# Shaping a minibinder against YddM

The starting design is a 66-residue minibinder that lays a sheet and a helix against its target, the putative bacterial HTH-type transcriptional regulator YddM.

Target sequence: MMTLKNPVHPGRIVKSSIEELELTVTAAAKMLNVSRSRLSNLINGKAGISPEMAVRLSKTIGSTPAFWLRLQMNYDLAEVKKPEDRIIVNPIGLQHQTTLG

Starting design: MLYAGGLALELREIKLEKGNAAFVIPVYDKNGEEIDAYTMELDESDPDIPEKVREAQMEVIKEFLQ

The predicted pose of the binder on its target:
Amino acid sequence: MMTLKNPVHPGRIVKSSIEELELTVTAAAKMLNVSRSRLSNLINGKAGISPEMAVRLSKTIGSTPAFWLRLQMNYDLAEVKKPEDRIIVNPIGLQHQTTLG
Amino acid sequence: MLYAGGLALELREIKLEKGNAAFVIPVYDKNGEEIDAYTMELDESDPDIPEKVREAQMEVIKEFLQ
């Protein structure tokens, strides 16, 4: 699994795309057919790109739904690998070998 | 476009707030189909941007070539 250092939240890419198209958040939300608050949460990094939103973005801003989803996936994977988010598991083989049961 | 190992890597620079930049790296296969995309934020005044971008591109290529 490969992740780059300091990945950009995909909402910041959406925000930049809206600005390049010279759209207000209100106008962009109407084009996406979503509430302004839903779009605001995305571009401010409070929400991620759902599959539905990826389709909406691809039809309005451009690219493909897969592009938007891949940005989100790679961002999420990078966040989970940060040292402060240690994920500890009990592999099935090791737990099966325990003497507590 | 950077072409390596049967892949094409696009590089876009997007200006962010507070003197930062986002580098977006879409990855395409030999048929032109997008198969992945990565981003990296750097300080736009960083003198090592060319080296860091090249290192990121090579890391992406390695992931697909194994």

The binder's fourth strand runs through the interface, hydrogen bonding to target Asn6, Val8, Arg70 and Asn74. Its second and third strands cover target Val8, Arg12, Ile13 and Phe67, while its helix rests on target Met2 and Leu4. All structures and binding effects here are computed, so experiments might tell a different story.

## The helix and the middle strands

The first design combines Glu59→Val and Val60→Gln, and the predicted call is much weaker binding than the start. Binder Glu59 only grazes target Met2, whereas Val60 sits against it, and the variant has no reliable placement. A polar amide may suit that greasy spot poorly, though the mutations are not tested apart.

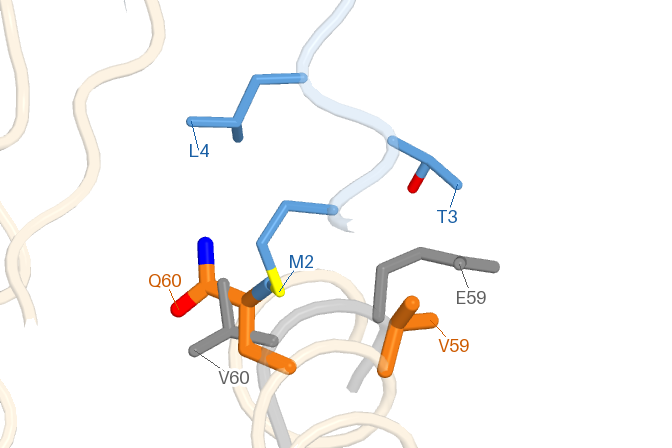
Glu59→Val and Val60→Gln, with old side chains in gray, new ones in orange, and target Met2, Thr3 and Leu4 in blue. Here and below, any dashes link polar atoms that lie close in one sampled model; a bond that most other predictions lack is treated as absent in the text.

Modeling suggests that with Pro26→Trp the binder loses affinity. The third-strand proline just brushes target Phe67. Tryptophan reaches both Ser63 and Phe67 on the target, but binder Glu34 loses its own Phe67 contact, so the big ring may crowd its neighbor.

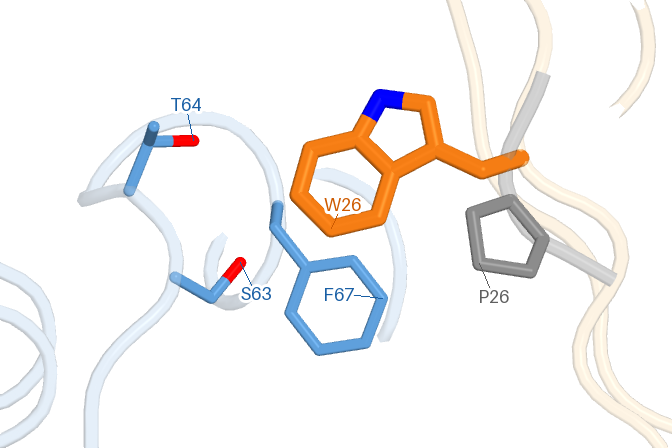
Pro26→Trp beside target Ser63, Thr64 and Phe67.

Leu16→Gln seems unfavorable to predicted binding. The second-strand leucine leans on target Arg12, and with glutamine no clear pose emerges. The carbon stretch of arginine may need a nonpolar partner here.

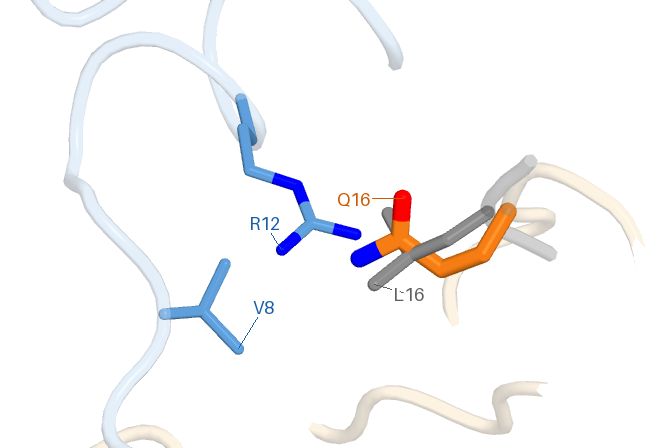
Leu16→Gln near target Val8 and Arg12.

For Ala22→Leu, the prediction is a large drop in binding. This third-strand alanine nestles against target Val8, and the variant cannot be placed with confidence, probably because leucine needs more room.

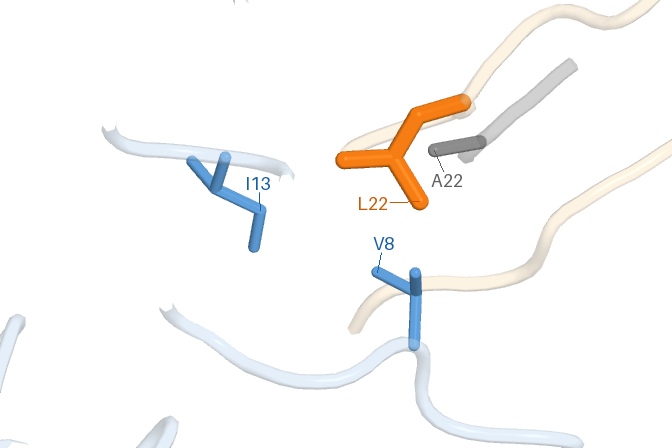
Ala22→Leu with target Val8 and Ile13.

With Val60→Ile, the modeled binder gains affinity. One extra carbon lets this helix residue touch target Leu4 as well as Met2, plausibly filling out the hydrophobic patch. Binder Glu34 also picks up a salt bridge to target Arg70. This design replaces the start as the current lead.

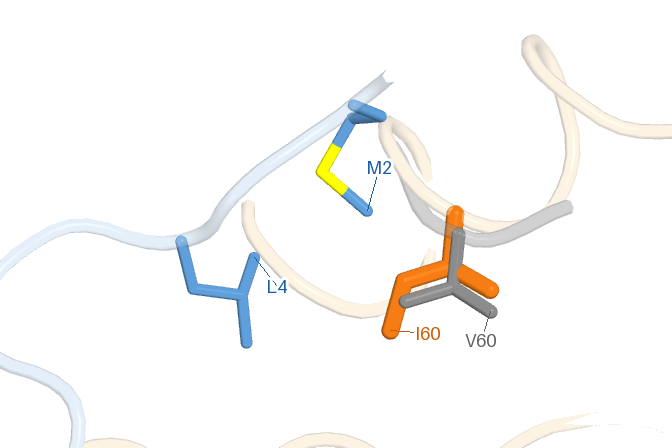
Val60→Ile next to target Met2 and Leu4.

## The fourth strand and its neighbors

Placed in the current lead, Thr39→His and Glu63→Tyr appear unfavorable to computed binding. Threonine touches target Val8 and hydrogen bonds to its backbone. Histidine does the same and adds target Pro7, Leu71 and Tyr75, while binder position 63 stays against target Met1 and Met2. Binder Ile60 loses target Leu4, however, hinting that the added bulk shifts the fit.

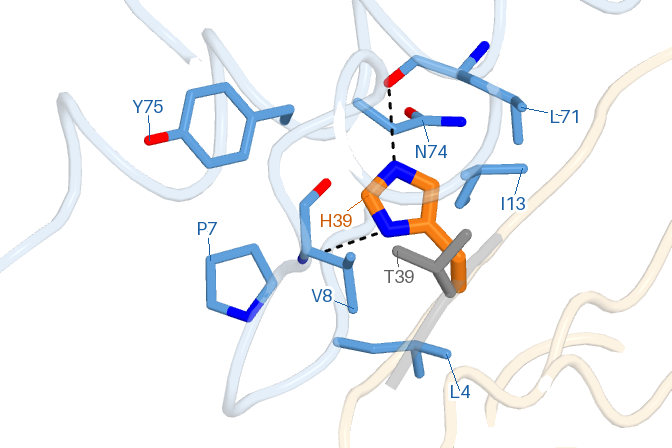
Thr39→His among target Pro7, Val8, Leu71 and Tyr75.

Next is Thr39→Tyr alone, predicted to reduce binding sharply. Threonine's fit against target Val8 gives way to no dependable pose, which suggests that this site has little space for a ring.

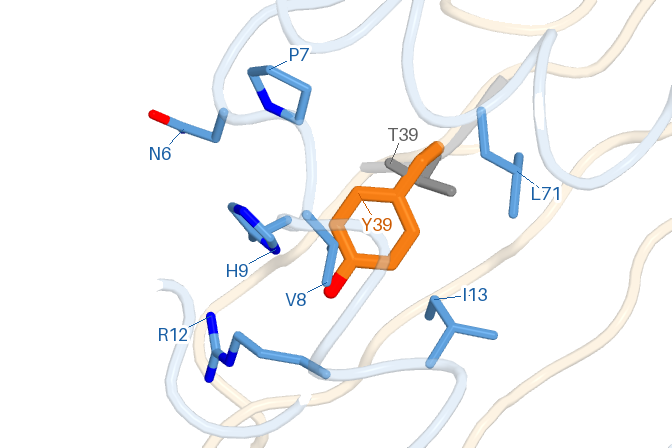
Thr39→Tyr laid onto the earlier design's pose, near target Pro7, Val8, Ile13 and Leu71.

Upon Ile14→Arg and Tyr38→Phe, modeling points to a large gain in affinity. On the second strand, position 14 trades contact with target Ile13 for a salt bridge to target Glu20. Phenylalanine keeps tyrosine's contacts with target Met2, Leu4 and Asn74, and binder Leu16 now reaches target Val8. This design alone cannot divide the credit, and both mutations join the current lead.

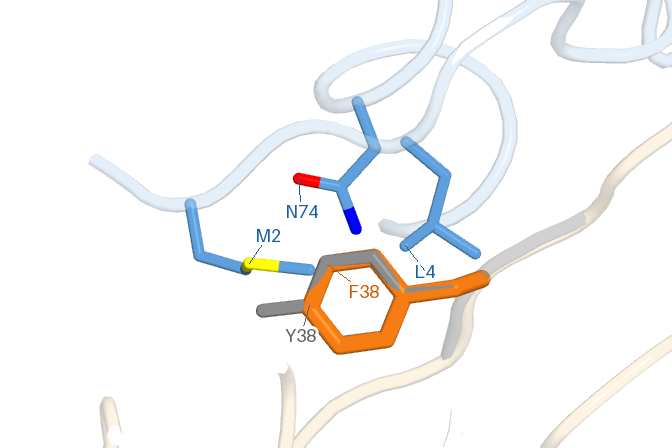
Tyr38→Phe with target Met2, Leu4 and Asn74.

## The loop and the ends of the fourth strand

Glu34→Leu looks favorable to predicted binding and is carried forward. The loop glutamate touches target Phe67 and holds target Arg70 through a salt bridge and a backbone hydrogen bond. Leucine instead covers target Ala66 and Phe67, a nonpolar surface that probably suits it better, while binder Asp36 takes over the salt bridge.

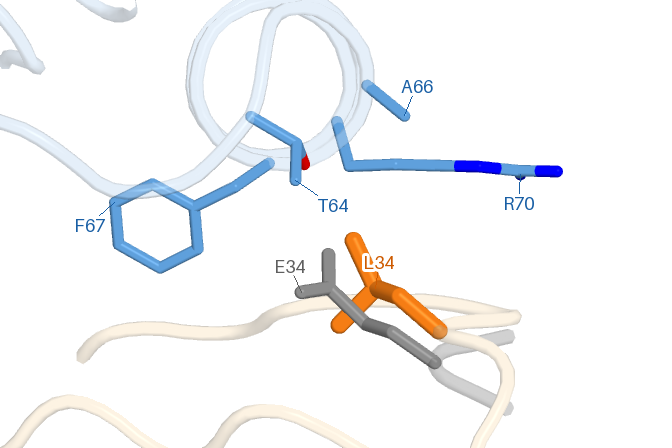
Glu34→Leu beside target Ala66, Phe67 and Arg70.

For Leu34→Asn with Asp36→Trp, the predicted call is far weaker binding. The pair removes both the leucine on target Ala66 and Phe67 and the aspartate that engages target Arg70 and Asn74. No convincing pose remains, and either mutation could be responsible.

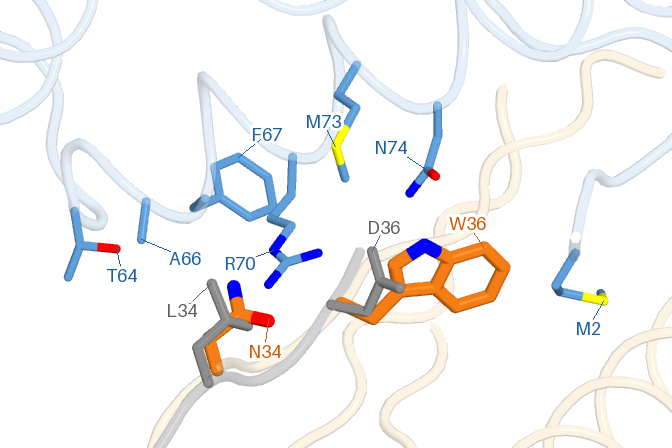
Leu34→Asn and Asp36→Trp overlaid on the earlier design's pose, with target Ala66, Phe67, Arg70 and Asn74.

Modeling suggests that the binder retains its affinity with Glu41→Gln. Backbone pairing with target Asn6 survives, but the salt bridge to target Arg12 goes, as does that between binder Asp36 and target Arg70. Binder Ala37 gains contact with target Leu71. Neither bridge seems essential, and the current lead keeps Glu41.

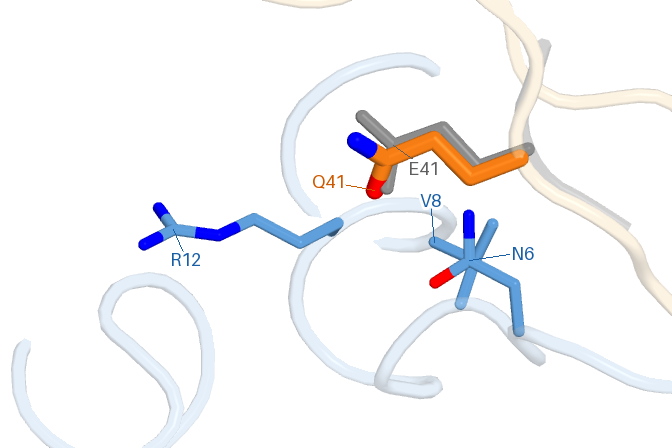
Glu41→Gln near target Asn6, Val8 and Arg12.

## Across the sheet and helix

Together, Lys15→Glu, Val24→Ile and Glu41→Phe seem strongly unfavorable to modeled binding. In the current lead, Lys15 skims target Ser16, Val24 rests on target Phe67, and Glu41 engages target Asn6 and Arg12. The variant has no trustworthy pose. Crowding at 24 or 41 is possible, but the cause is unresolved.

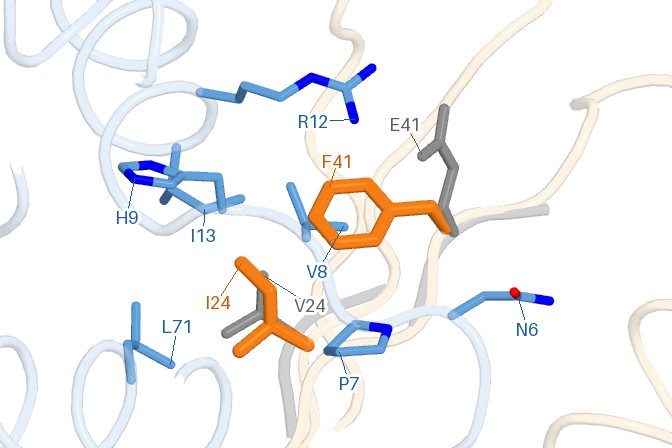
Glu41→Phe and Val24→Ile superimposed on the earlier design's pose, near target Asn6, Arg12, Ile13 and Leu71.

The next design carries Glu13→Arg, Thr39→Ser and Glu63→Tyr, and is predicted to enhance binding. Binder position 13 has no lasting target contact either way. Serine preserves threonine's hold on target Val8, and tyrosine covers target Met1 as well as Met2. Elsewhere, the binder's own Arg12 reaches target Ser63 and Phe67, and its Arg14 hydrogen bonds to target Ser17, while its Ile35 and Asp36 let go of target Arg70. The benefit may be partly indirect. All three mutations enter the current lead.

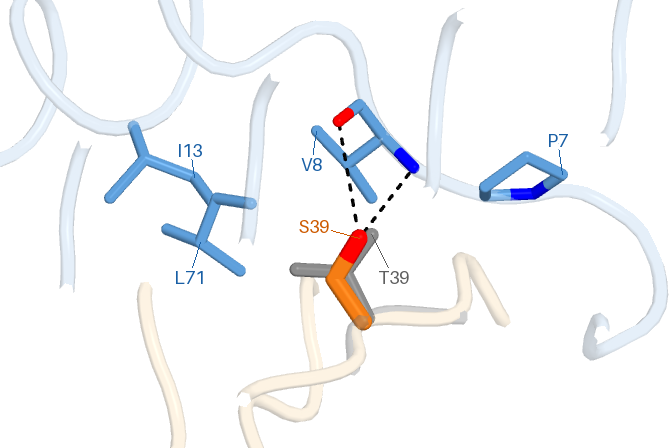
Thr39→Ser with target Pro7, Val8, Ile13 and Leu71.

With Leu16→Val, Leu34→Pro and Tyr63→Phe, the binder loses computed affinity. Valine keeps target Arg12 but misses Val8, and proline leaves target Ala66 and Phe67, merely grazing Thr64. Phenylalanine preserves tyrosine's contacts, and binder Ile35 regains its backbone bond to target Arg70. Lost nonpolar packing is the likeliest cost.

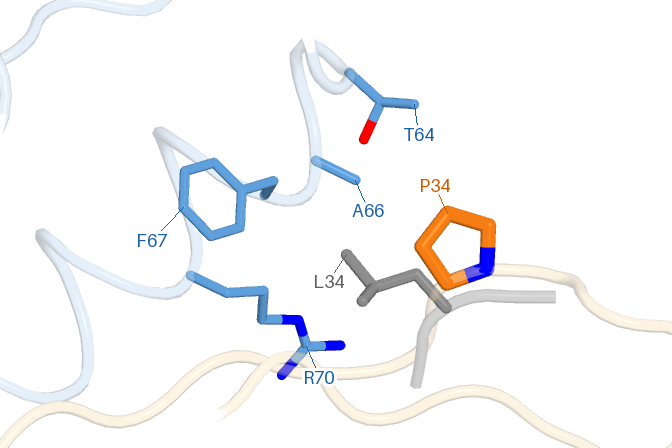
Leu34→Pro beside target Thr64, Ala66 and Phe67.

Arg14→Leu appears inconsequential for predicted binding and is not kept. Leucine gives up arginine's polar links to target Ser17 and Glu20 and settles on target Ile13, which may compensate. The original isoleucine also touches Ile13, so the contacts do not explain the earlier large gain.

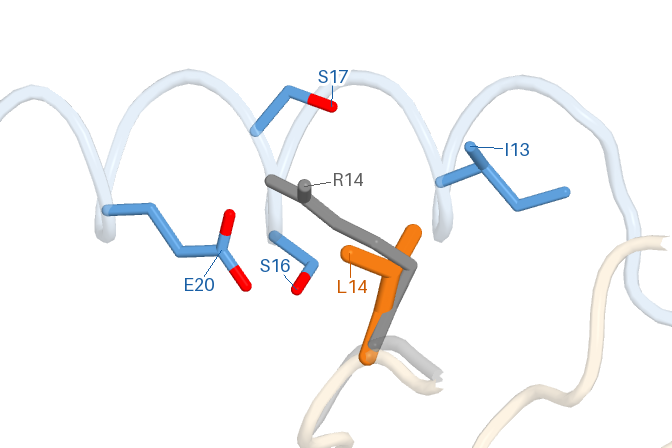
Arg14→Leu near target Ile13, Ser17 and Glu20.

For the reversal Phe38→Tyr, the predicted call is essentially no change, and Phe38 stays. Both rings lie against target Met2, Leu4 and Asn74. The hydroxyl seems unimportant, which points to position 14 as the source of that earlier gain, although the surrounding sequence has since changed.

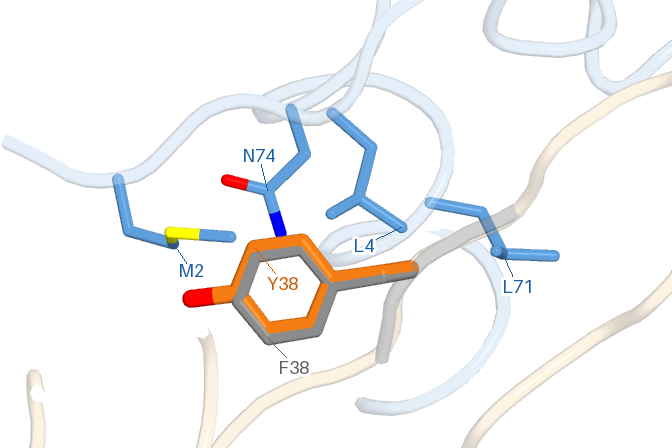
Phe38→Tyr with target Met2, Leu4 and Asn74.

## What YddM wants from a binder

The best design overall carries Glu13→Arg, Ile14→Arg, Glu34→Leu, Tyr38→Phe, Thr39→Ser, Val60→Ile and Glu63→Tyr. It has a confidently modeled interface and is predicted to bind far better than the start.

Final design: MLYAGGLALELRRRKLEKGNAAFVIPVYDKNGELIDAFSMELDESDPDIPEKVREAQMEIIKYFLQ

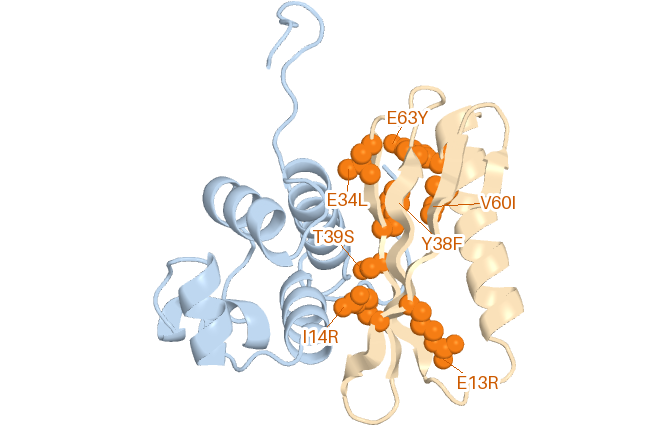
The final complex, with the target in pale blue, the binder in pale orange, and side chains that differ from the start as orange spheres.

The predictions favor a binder strand hydrogen bonded to target Asn6, Val8 and Asn74, flanked by nonpolar packing. That means leucine at binder position 34 for target Ala66 and Phe67, leucine at 16 for target Val8 and Arg12, and isoleucine at 60 with phenylalanine or tyrosine at 38 for the target's Met2 and Leu4 patch. Arginine and leucine do about equally well at binder position 14, as do glutamate and glutamine at 41. Binder Arg13 and Tyr63 are supported only in combination with Ser39.

Next to target Val8, the predictions favor small side chains: alanine at binder position 22, and serine or threonine at 39. They discourage bulk at those sites, tryptophan at 26 and glutamine at 16. Less certainly, since the evidence comes from combined mutations, they also argue against glutamine at 60, asparagine or proline at 34, and large rings at 36 or 41.